Mutating a minibinder against an Allokutzneria DUF5997 family protein

The starting design is an 82-residue minibinder that lays its third helix against a mostly helical site on the target, a DUF5997 family protein from Allokutzneria. Its opening loop and its first and fourth helices add further contacts.

Target sequence: MKSPKSQTMKPSTAAKKLEVYLEATPAEFQEGVVSREELNALQADPPQWLRDLRRDGPFPRQVLALKLGVSISGLARGGITEALTSDQVEEIKAANPDWLRRERSVQVETLKEAARLKQRKAAQDH

Starting design: SEPMSEEELMKELEEVIKLLEKSPSRGSSEYKKAIEKVKKVKHRLTQSQLEDVIVMGYYLIYYPSSSKIDELIEMLEKIEAQ

Folding the sequences together gives this model.
């Protein structure tokens, strides 16, 4: 028996790489291990459930933070503890509460410094 | 820190555009299309939309992502169509 060992990952790891909320995925996805080949196939040709989750949510915290324009810590400070749908995100953005505006300002400064540093390093290396 | 005024947000948006245009690794058609769309609709963005575009713009300079740039383009195209 000479089959190479396939790399596999937990469904939670695969959901993170797919940027979807694990608990909203099909039961079949949650119940097994996910091979590298299966992950690659899902990325290359997303099935409807994956397309729907990416479009409508509910979103995992990393994706939710980015959609609201805040850090994950900023979500916690804003009292957001649940996965939210696209409609709930739009409701929060439309309300534009003070905590969201403050957390977005903090995130802008953080990302601006990171982006400027990256651009300076790229320019200096030429 | 205090929330940014609309004037400050527009200044930040111009900085984001400038940095995106100067990136040597950002000559892709998707990034050029996103920059074009931002410039076209920037004065029609709500304050919340301005903040979204600014955060995503700095994010994409640091963490290049074709899926995220496509999402940005889709959002901007919706605004353009309104």
């Amino acid at each position: 028996m000479k089959s190479p060992k396939s790399q596999t990952m937990k469904p939670s790891t695969a959901a993170k790489k797919l940027e979807v909320y694990l608990e909203a995925t099909p039961a079949e996805f949650q119940e097994g291990v996910v091979s590298r080949e299966e992950l690659n196939a899902l990325q290359a040709d997303p099935p409807q459930w994956l397309r729907d989750l990416r479009r409508d949510g509910p979103f995992p915290r990393q994706v939710l933070a980015l959609k609201l324009g805040v850090s994950i810590s900023g979500l916690a400070r804003g009292g957001i503890t649940e996965a939210l749908t696209s409609d709930q995100v739009e409701e929060i953005k439309a309300a534009n509460p003070d905590w969201l505006r403050r957390e977005r300002s903090v995130q802008v400064e953080t990302l601006k410094e990171a982006a400027r540093l990256k651009q300076r390093k790229a320019a200096q290396d030429h | 820190s205090e929330p940014m005024s609309e004037e400050e947000l527009m200044k930040e948006l111009e900085e984001v555009i400038k940095l995106l245009e100067k990136s040597p690794s950002r000559g892709s058609s998707e990034y050029k299309k996103a920059i074009e769309k931002v410039k076209k609709v920037k004065h029609r963005l709500t304050q919340s939309q301005l903040e979204d575009v600014i955060v995503m713009g700095y994010y994409l300079i640091y963490y290049p992502s074709s899926s995220k740039i496509d999402e940005l383009i889709e959002m901007l195209e919706k605004i353009e169509a309104q």

Every structure here, and every gain, loss or tie, is estimated by computation rather than measured. Each candidate is made from the best design so far, called the reference, and compared with it. Mutations carry forward only when a candidate becomes the reference.

Problem 1. P3, in the binder's opening loop, rests against target R101 and R102. What does P3A do?

Solution. Predicted affinity is essentially unchanged. Alanine only grazes target R101, which suggests that the proline's packing contributes little.

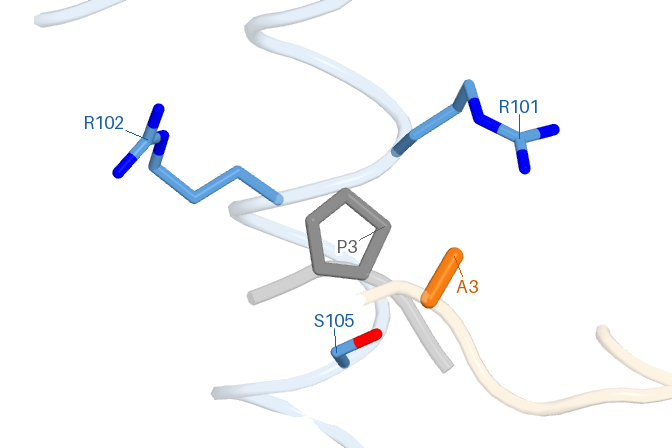
P3A near target R101, R102 and S105, with the old side chain gray, the new one orange and target residues blue. Each close-up shows one of several predicted models, with close polar atoms joined by dashes; the discussion ignores those that don't recur across predictions.

Problem 2. Y58, on binder helix 3, lies against target V108, L111, K112 and A115. How does Y58E fare?

Solution. It scores far below the reference, and the binder cannot be placed reliably. A charged carboxylate probably suits this largely nonpolar patch poorly.

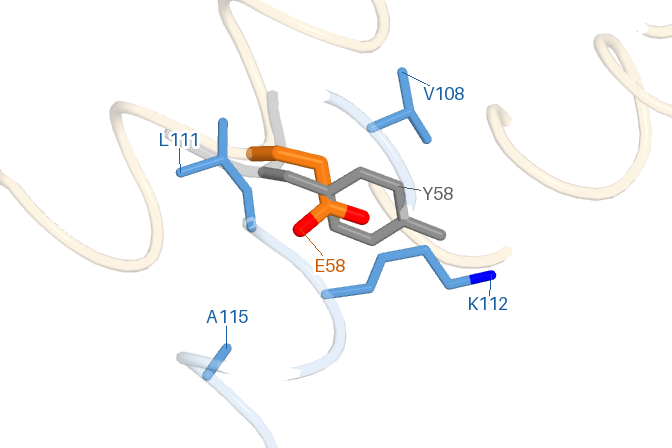
Y58E beside target V108, L111, K112 and A115.

Problem 3. Binder loop residue P24 makes no lasting target contact. Does P24Q matter?

Solution. Predicted affinity decreases sharply, and no dependable binding arrangement emerges. Contacts do not explain this; proline's rigidity may help shape the binder.

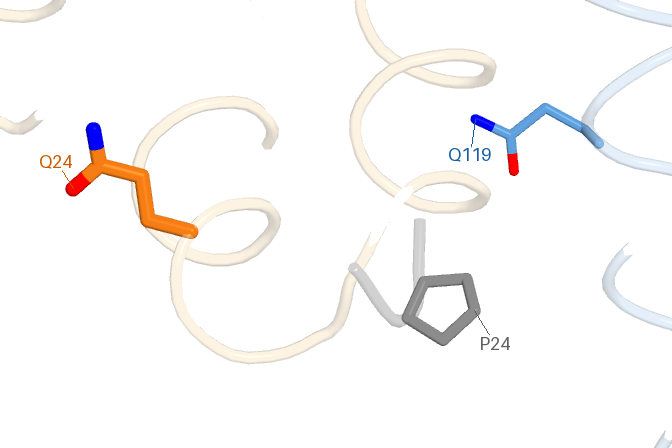
P24Q, overlaid on the reference pose, with target Q119.

Problem 4. E51, on binder helix 3, leans on target R104 and forms a salt bridge with it. What follows from E51L?

Solution. The candidate is expected to be a stronger binder and becomes the reference. Leucine gives up the salt bridge but still touches target R104, perhaps matching the hydrocarbon part of arginine at a lower cost in shedding water.

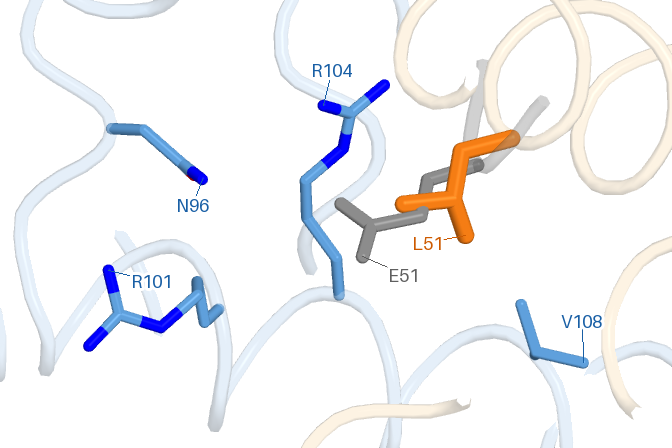
E51L among target N96, R101, R104 and V108.

Problem 5. V55, on binder helix 3, touches target G69 and L111. How does V55Y compare?

Solution. It scores below the reference. Tyrosine also reaches target L66 and Q107, but binder M56 loses target L66, and binder K68 loses its salt bridge to target E19. The ring may crowd its neighbors.

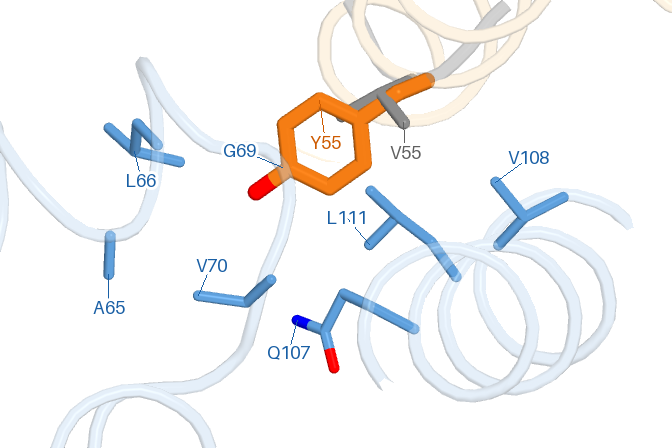
V55Y near target L66, G69, Q107 and L111.

Problem 6. Binder loop residue M4 touches target V108, while Y59 on helix 3 meets target L66. What happens with M4L and Y59Q together?

Solution. Predicted affinity decreases greatly. L4 contacts target S105, including through a backbone hydrogen bond, and Q59 shifts to target L111. Binder M56 and K68 also leave target L66. Uncovering that leucine may be costly, though neither mutation is isolated.

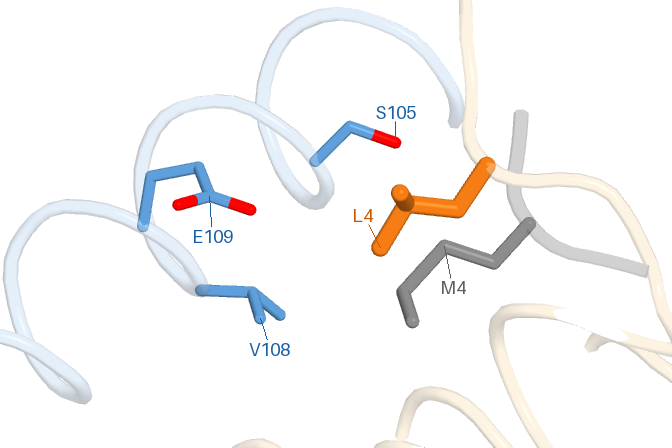
M4L beside target S105, V108 and E109.

Problem 7. Binder Y59 touches target L66, whereas I79 on helix 4 has no regular target partner. What about Y59Q with I79V?

Solution. A much weaker binder is expected. Q59 again moves to target L111, and binder M56 loses target L66. The repeated pattern casts suspicion on Y59Q without clearing its companion mutations.

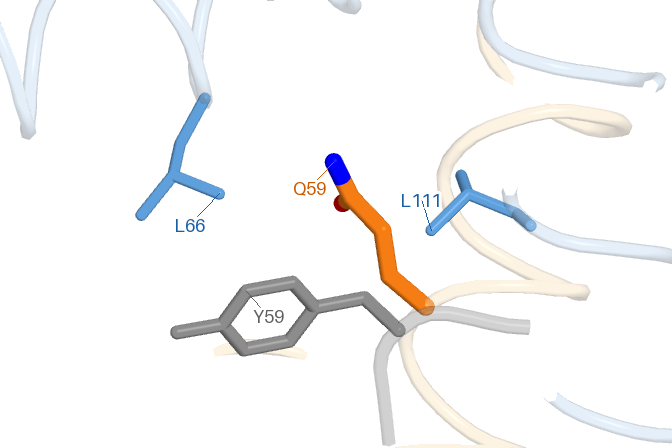
Y59Q with target L66 and L111.

Problem 8. E12, on binder helix 1, forms a salt bridge with target K112, touches target V108 and sits near the like-charged target E109. M56, on helix 3, contacts target L66. How does E12W with M56F score?

Solution. It scores far below the reference. W12 keeps only target V108, and F56 finds no stable partner. Either the missing salt bridge or the lost packing could be responsible.

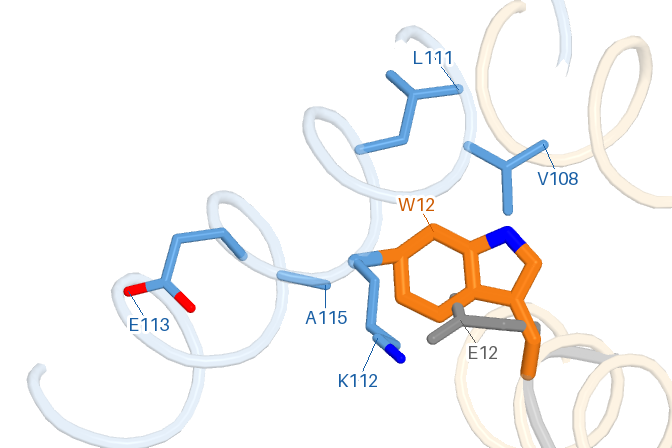
E12W near target V108 and K112, with the earlier binder overlaid on the new pose.

Problem 9. D52, on binder helix 3, forms salt bridges with target K93 and R104. What is the effect of D52N?

Solution. Predicted affinity decreases steeply. Asparagine makes just a hydrogen bond to target R104. Since the side chains are similar in size, the negative charge is probably what matters.

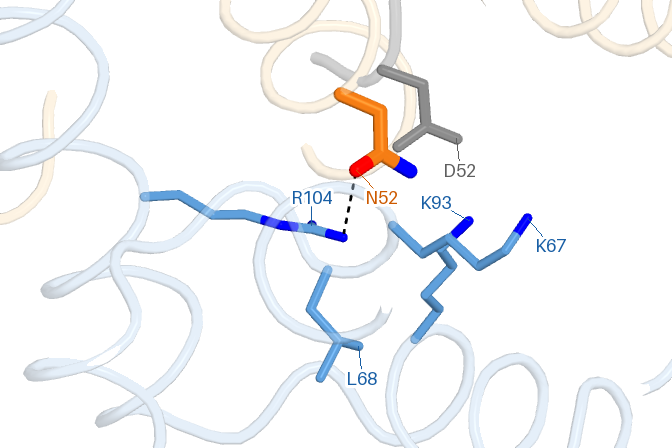
D52N near target K93 and R104.

Problem 10. In the reference, binder Y58 covers target V108, L111 and K112. How does Y58L fare?

Solution. It is expected to be a far weaker binder. Leucine touches the same residues, but binder E12 loses target V108 and binder I61 loses target Q119. Nonpolar character alone seems insufficient; the broad ring may fill this surface better.

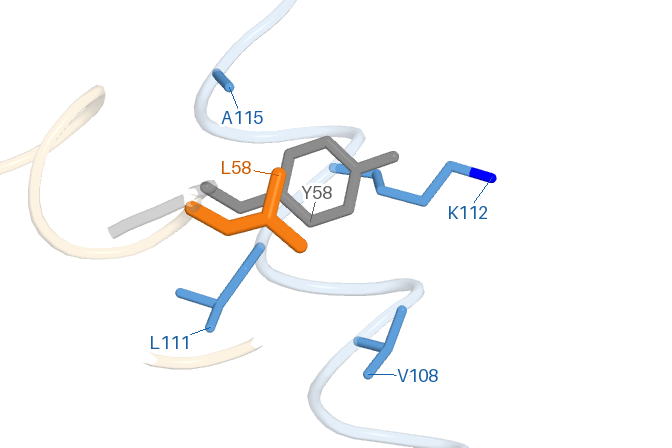
Y58L against target V108, L111, K112 and A115.

Problem 11. S48, on binder helix 3, has a backbone hydrogen bond to target R104. What does S48R bring?

Solution. The candidate scores far below the reference. Arginine forms a salt bridge with target E90 and lies against target K93, but the hydrogen bond disappears. A long, positive side chain may sit awkwardly near these basic residues.

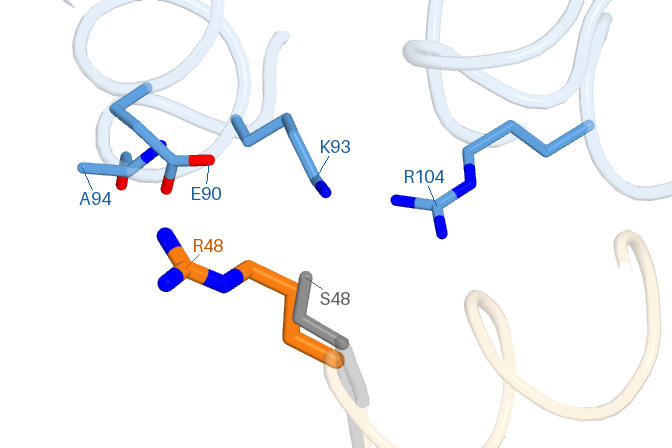
S48R among target E90, K93, A94 and R104.

Problem 12. Binder P3 touches target R101, and binder S48 hydrogen-bonds to target R104. How do P3L and S48D do together?

Solution. Predicted affinity decreases. L3 keeps target R101, and D48 gains a salt bridge to target R104, while binder E12 loses target V108. These contacts offer no clear explanation.

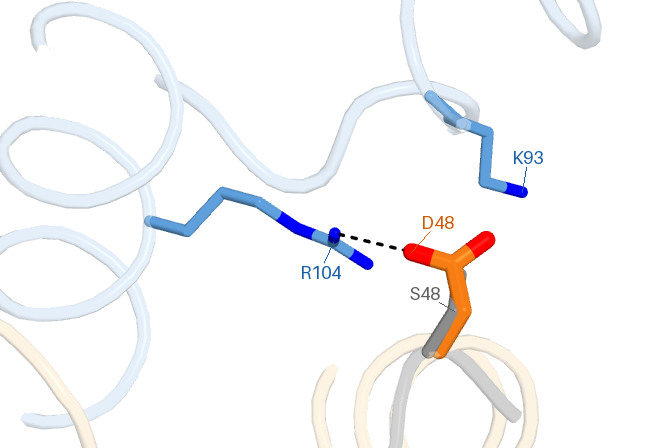
S48D with target K93 and R104.

Problem 13. K22, on binder helix 1, just brushes target Q119, and binder Y58 covers target V108, L111 and K112. What follows from K22R with Y58R?

Solution. Expect a much weaker binder. R22 has no lasting contact, while R58 loses target V108 and puts positive charge beside target K112. Repulsion and the missing ring are plausible causes, although K22R may contribute.

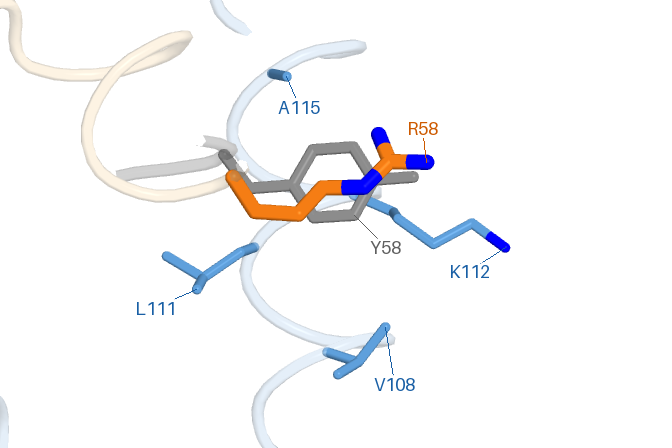
Y58R beside target V108, L111, K112 and A115.

Problem 14. Binder S48 hydrogen-bonds to target R104; K68, on helix 4, forms a salt bridge with target E19 and touches target L66. How does S48W with K68Y compare?

Solution. It scores far below the reference. W48 spreads over target K93, N96, L100 and R104, and Y68 over target E19, V63, L66 and K67. The salt bridge goes, and binder L19 leaves target Q119, so the added bulk may unsettle the fit.

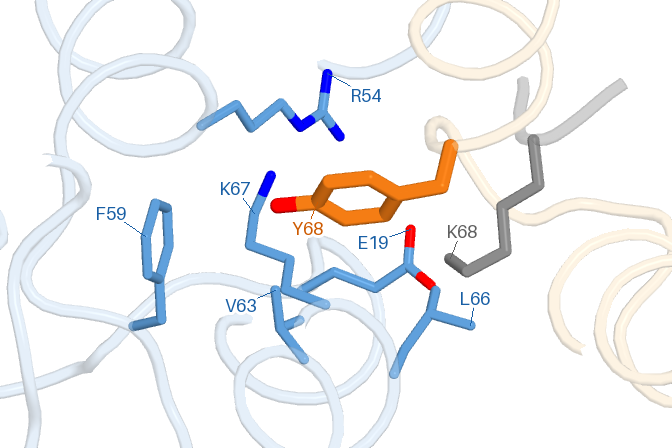
K68Y near target E19, V63, L66 and K67.

Problem 15. L19, on binder helix 1, meets target Q119 through packing and a backbone hydrogen bond. What does L19Q do?

Solution. It scores about level with the reference, which stays. Glutamine keeps the hydrogen bond, and the lost packing appears dispensable.

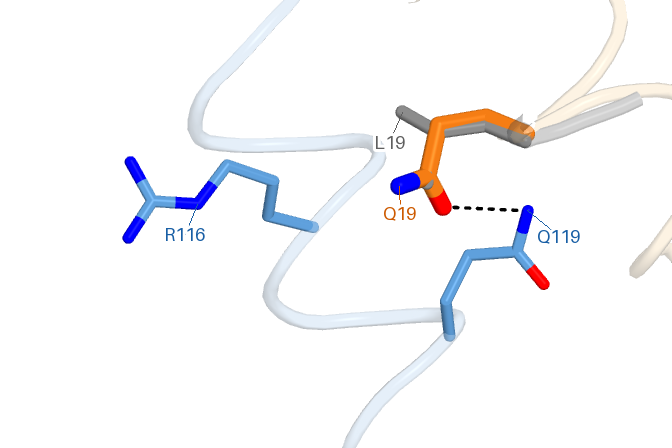
L19Q beside target R116 and Q119.

Problem 16. On binder helix 3, M56 touches target L66, while Y62 rests on target A114 and K118, with a backbone hydrogen bond to the latter. What happens with M56Q and Y62V?

Solution. Predicted affinity increases, and both mutations join E51L in the new reference. Q56 hydrogen-bonds to the backbone of target L66. V62 sits against target A114 and A115 and keeps the backbone bond. The new polar contact, a closer fit against the small alanines, or both may help.

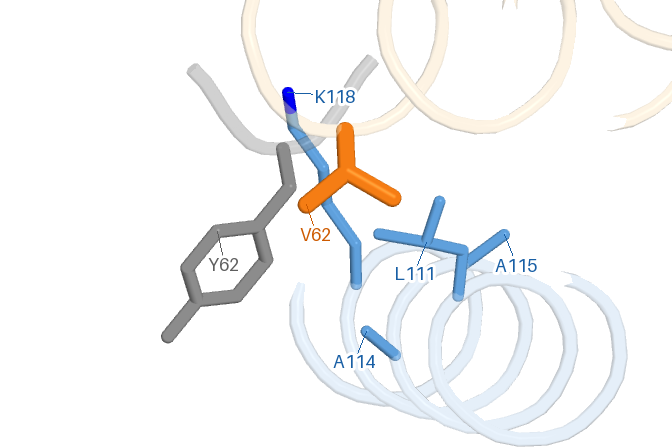
Y62V near target L111, A114, A115 and K118.

Problem 17. Binder L51 now lies against target R101 and R104. How does L51P fare?

Solution. A weaker binder is expected. Proline retains only target R104 and, lacking a backbone amide hydrogen, may distort helix 3.

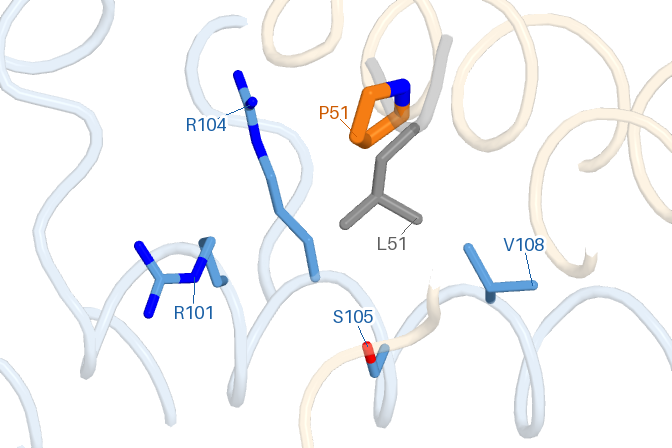
L51P among target R101, R104, S105 and V108.

Problem 18. Binder loop residue E2 has no consistent target contact, while binder E12 lies against target K112 in a salt bridge. What is the effect of E2P with E12Q?

Solution. The pair scores below the reference. P2 still finds no partner, and Q12 touches target K112 without the salt bridge. Lost charge pairing is a plausible cause, but an altered loop could also matter.

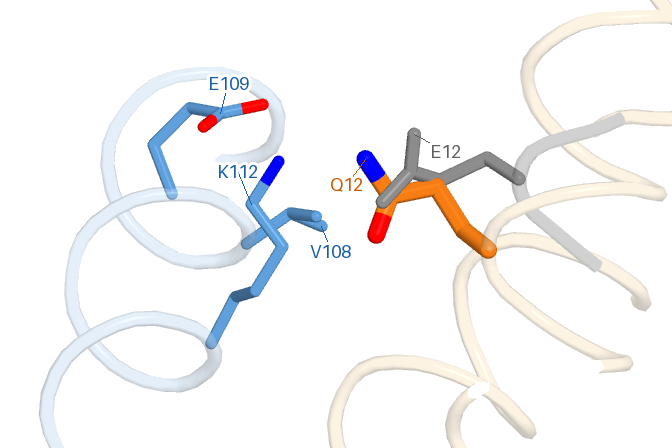
E12Q beside target V108, E109 and K112.

The best design overall is candidate 16, which carries E51L, M56Q and Y62V. It scores far above the starting design, and its interface is predicted with confidence.

Final design: SEPMSEEELMKELEEVIKLLEKSPSRGSSEYKKAIEKVKKVKHRLTQSQLLDVIVQGYYLIVYPSSSKIDELIEMLEKIEAQ

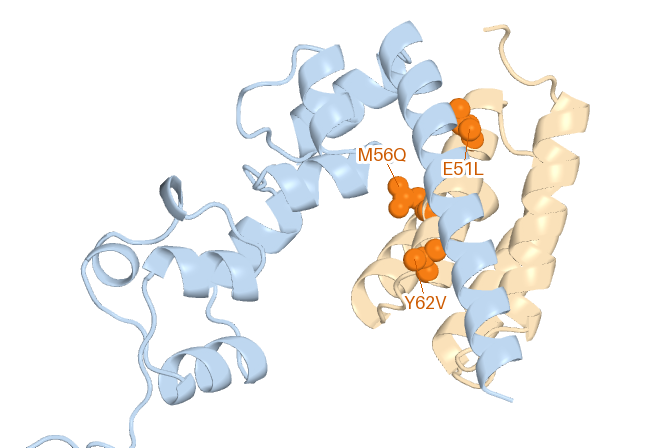
The final complex, with the target pale blue, the binder pale orange and side chains that differ from the start as orange spheres.

Against this target, the predictions favor an interface carried by binder helix 3. The clearest preferences are a negative charge at 52 for target K93 and R104, tyrosine at 58 over target V108, L111 and K112, and leucine at 51 against target R101 and R104. Compact residues suit binder positions 48 and 55. Paired mutations give less certain support for glutamine at 56 together with valine at 62, tyrosine at 59 against target L66, and glutamate at 12 opposite target K112.

The predictions argue against neutralizing binder D52, removing the ring at 58, adding bulk at 48 or 55, placing proline at 51, or exchanging the loop proline at 24 for glutamine. Reaching more target residues does not by itself raise predicted affinity.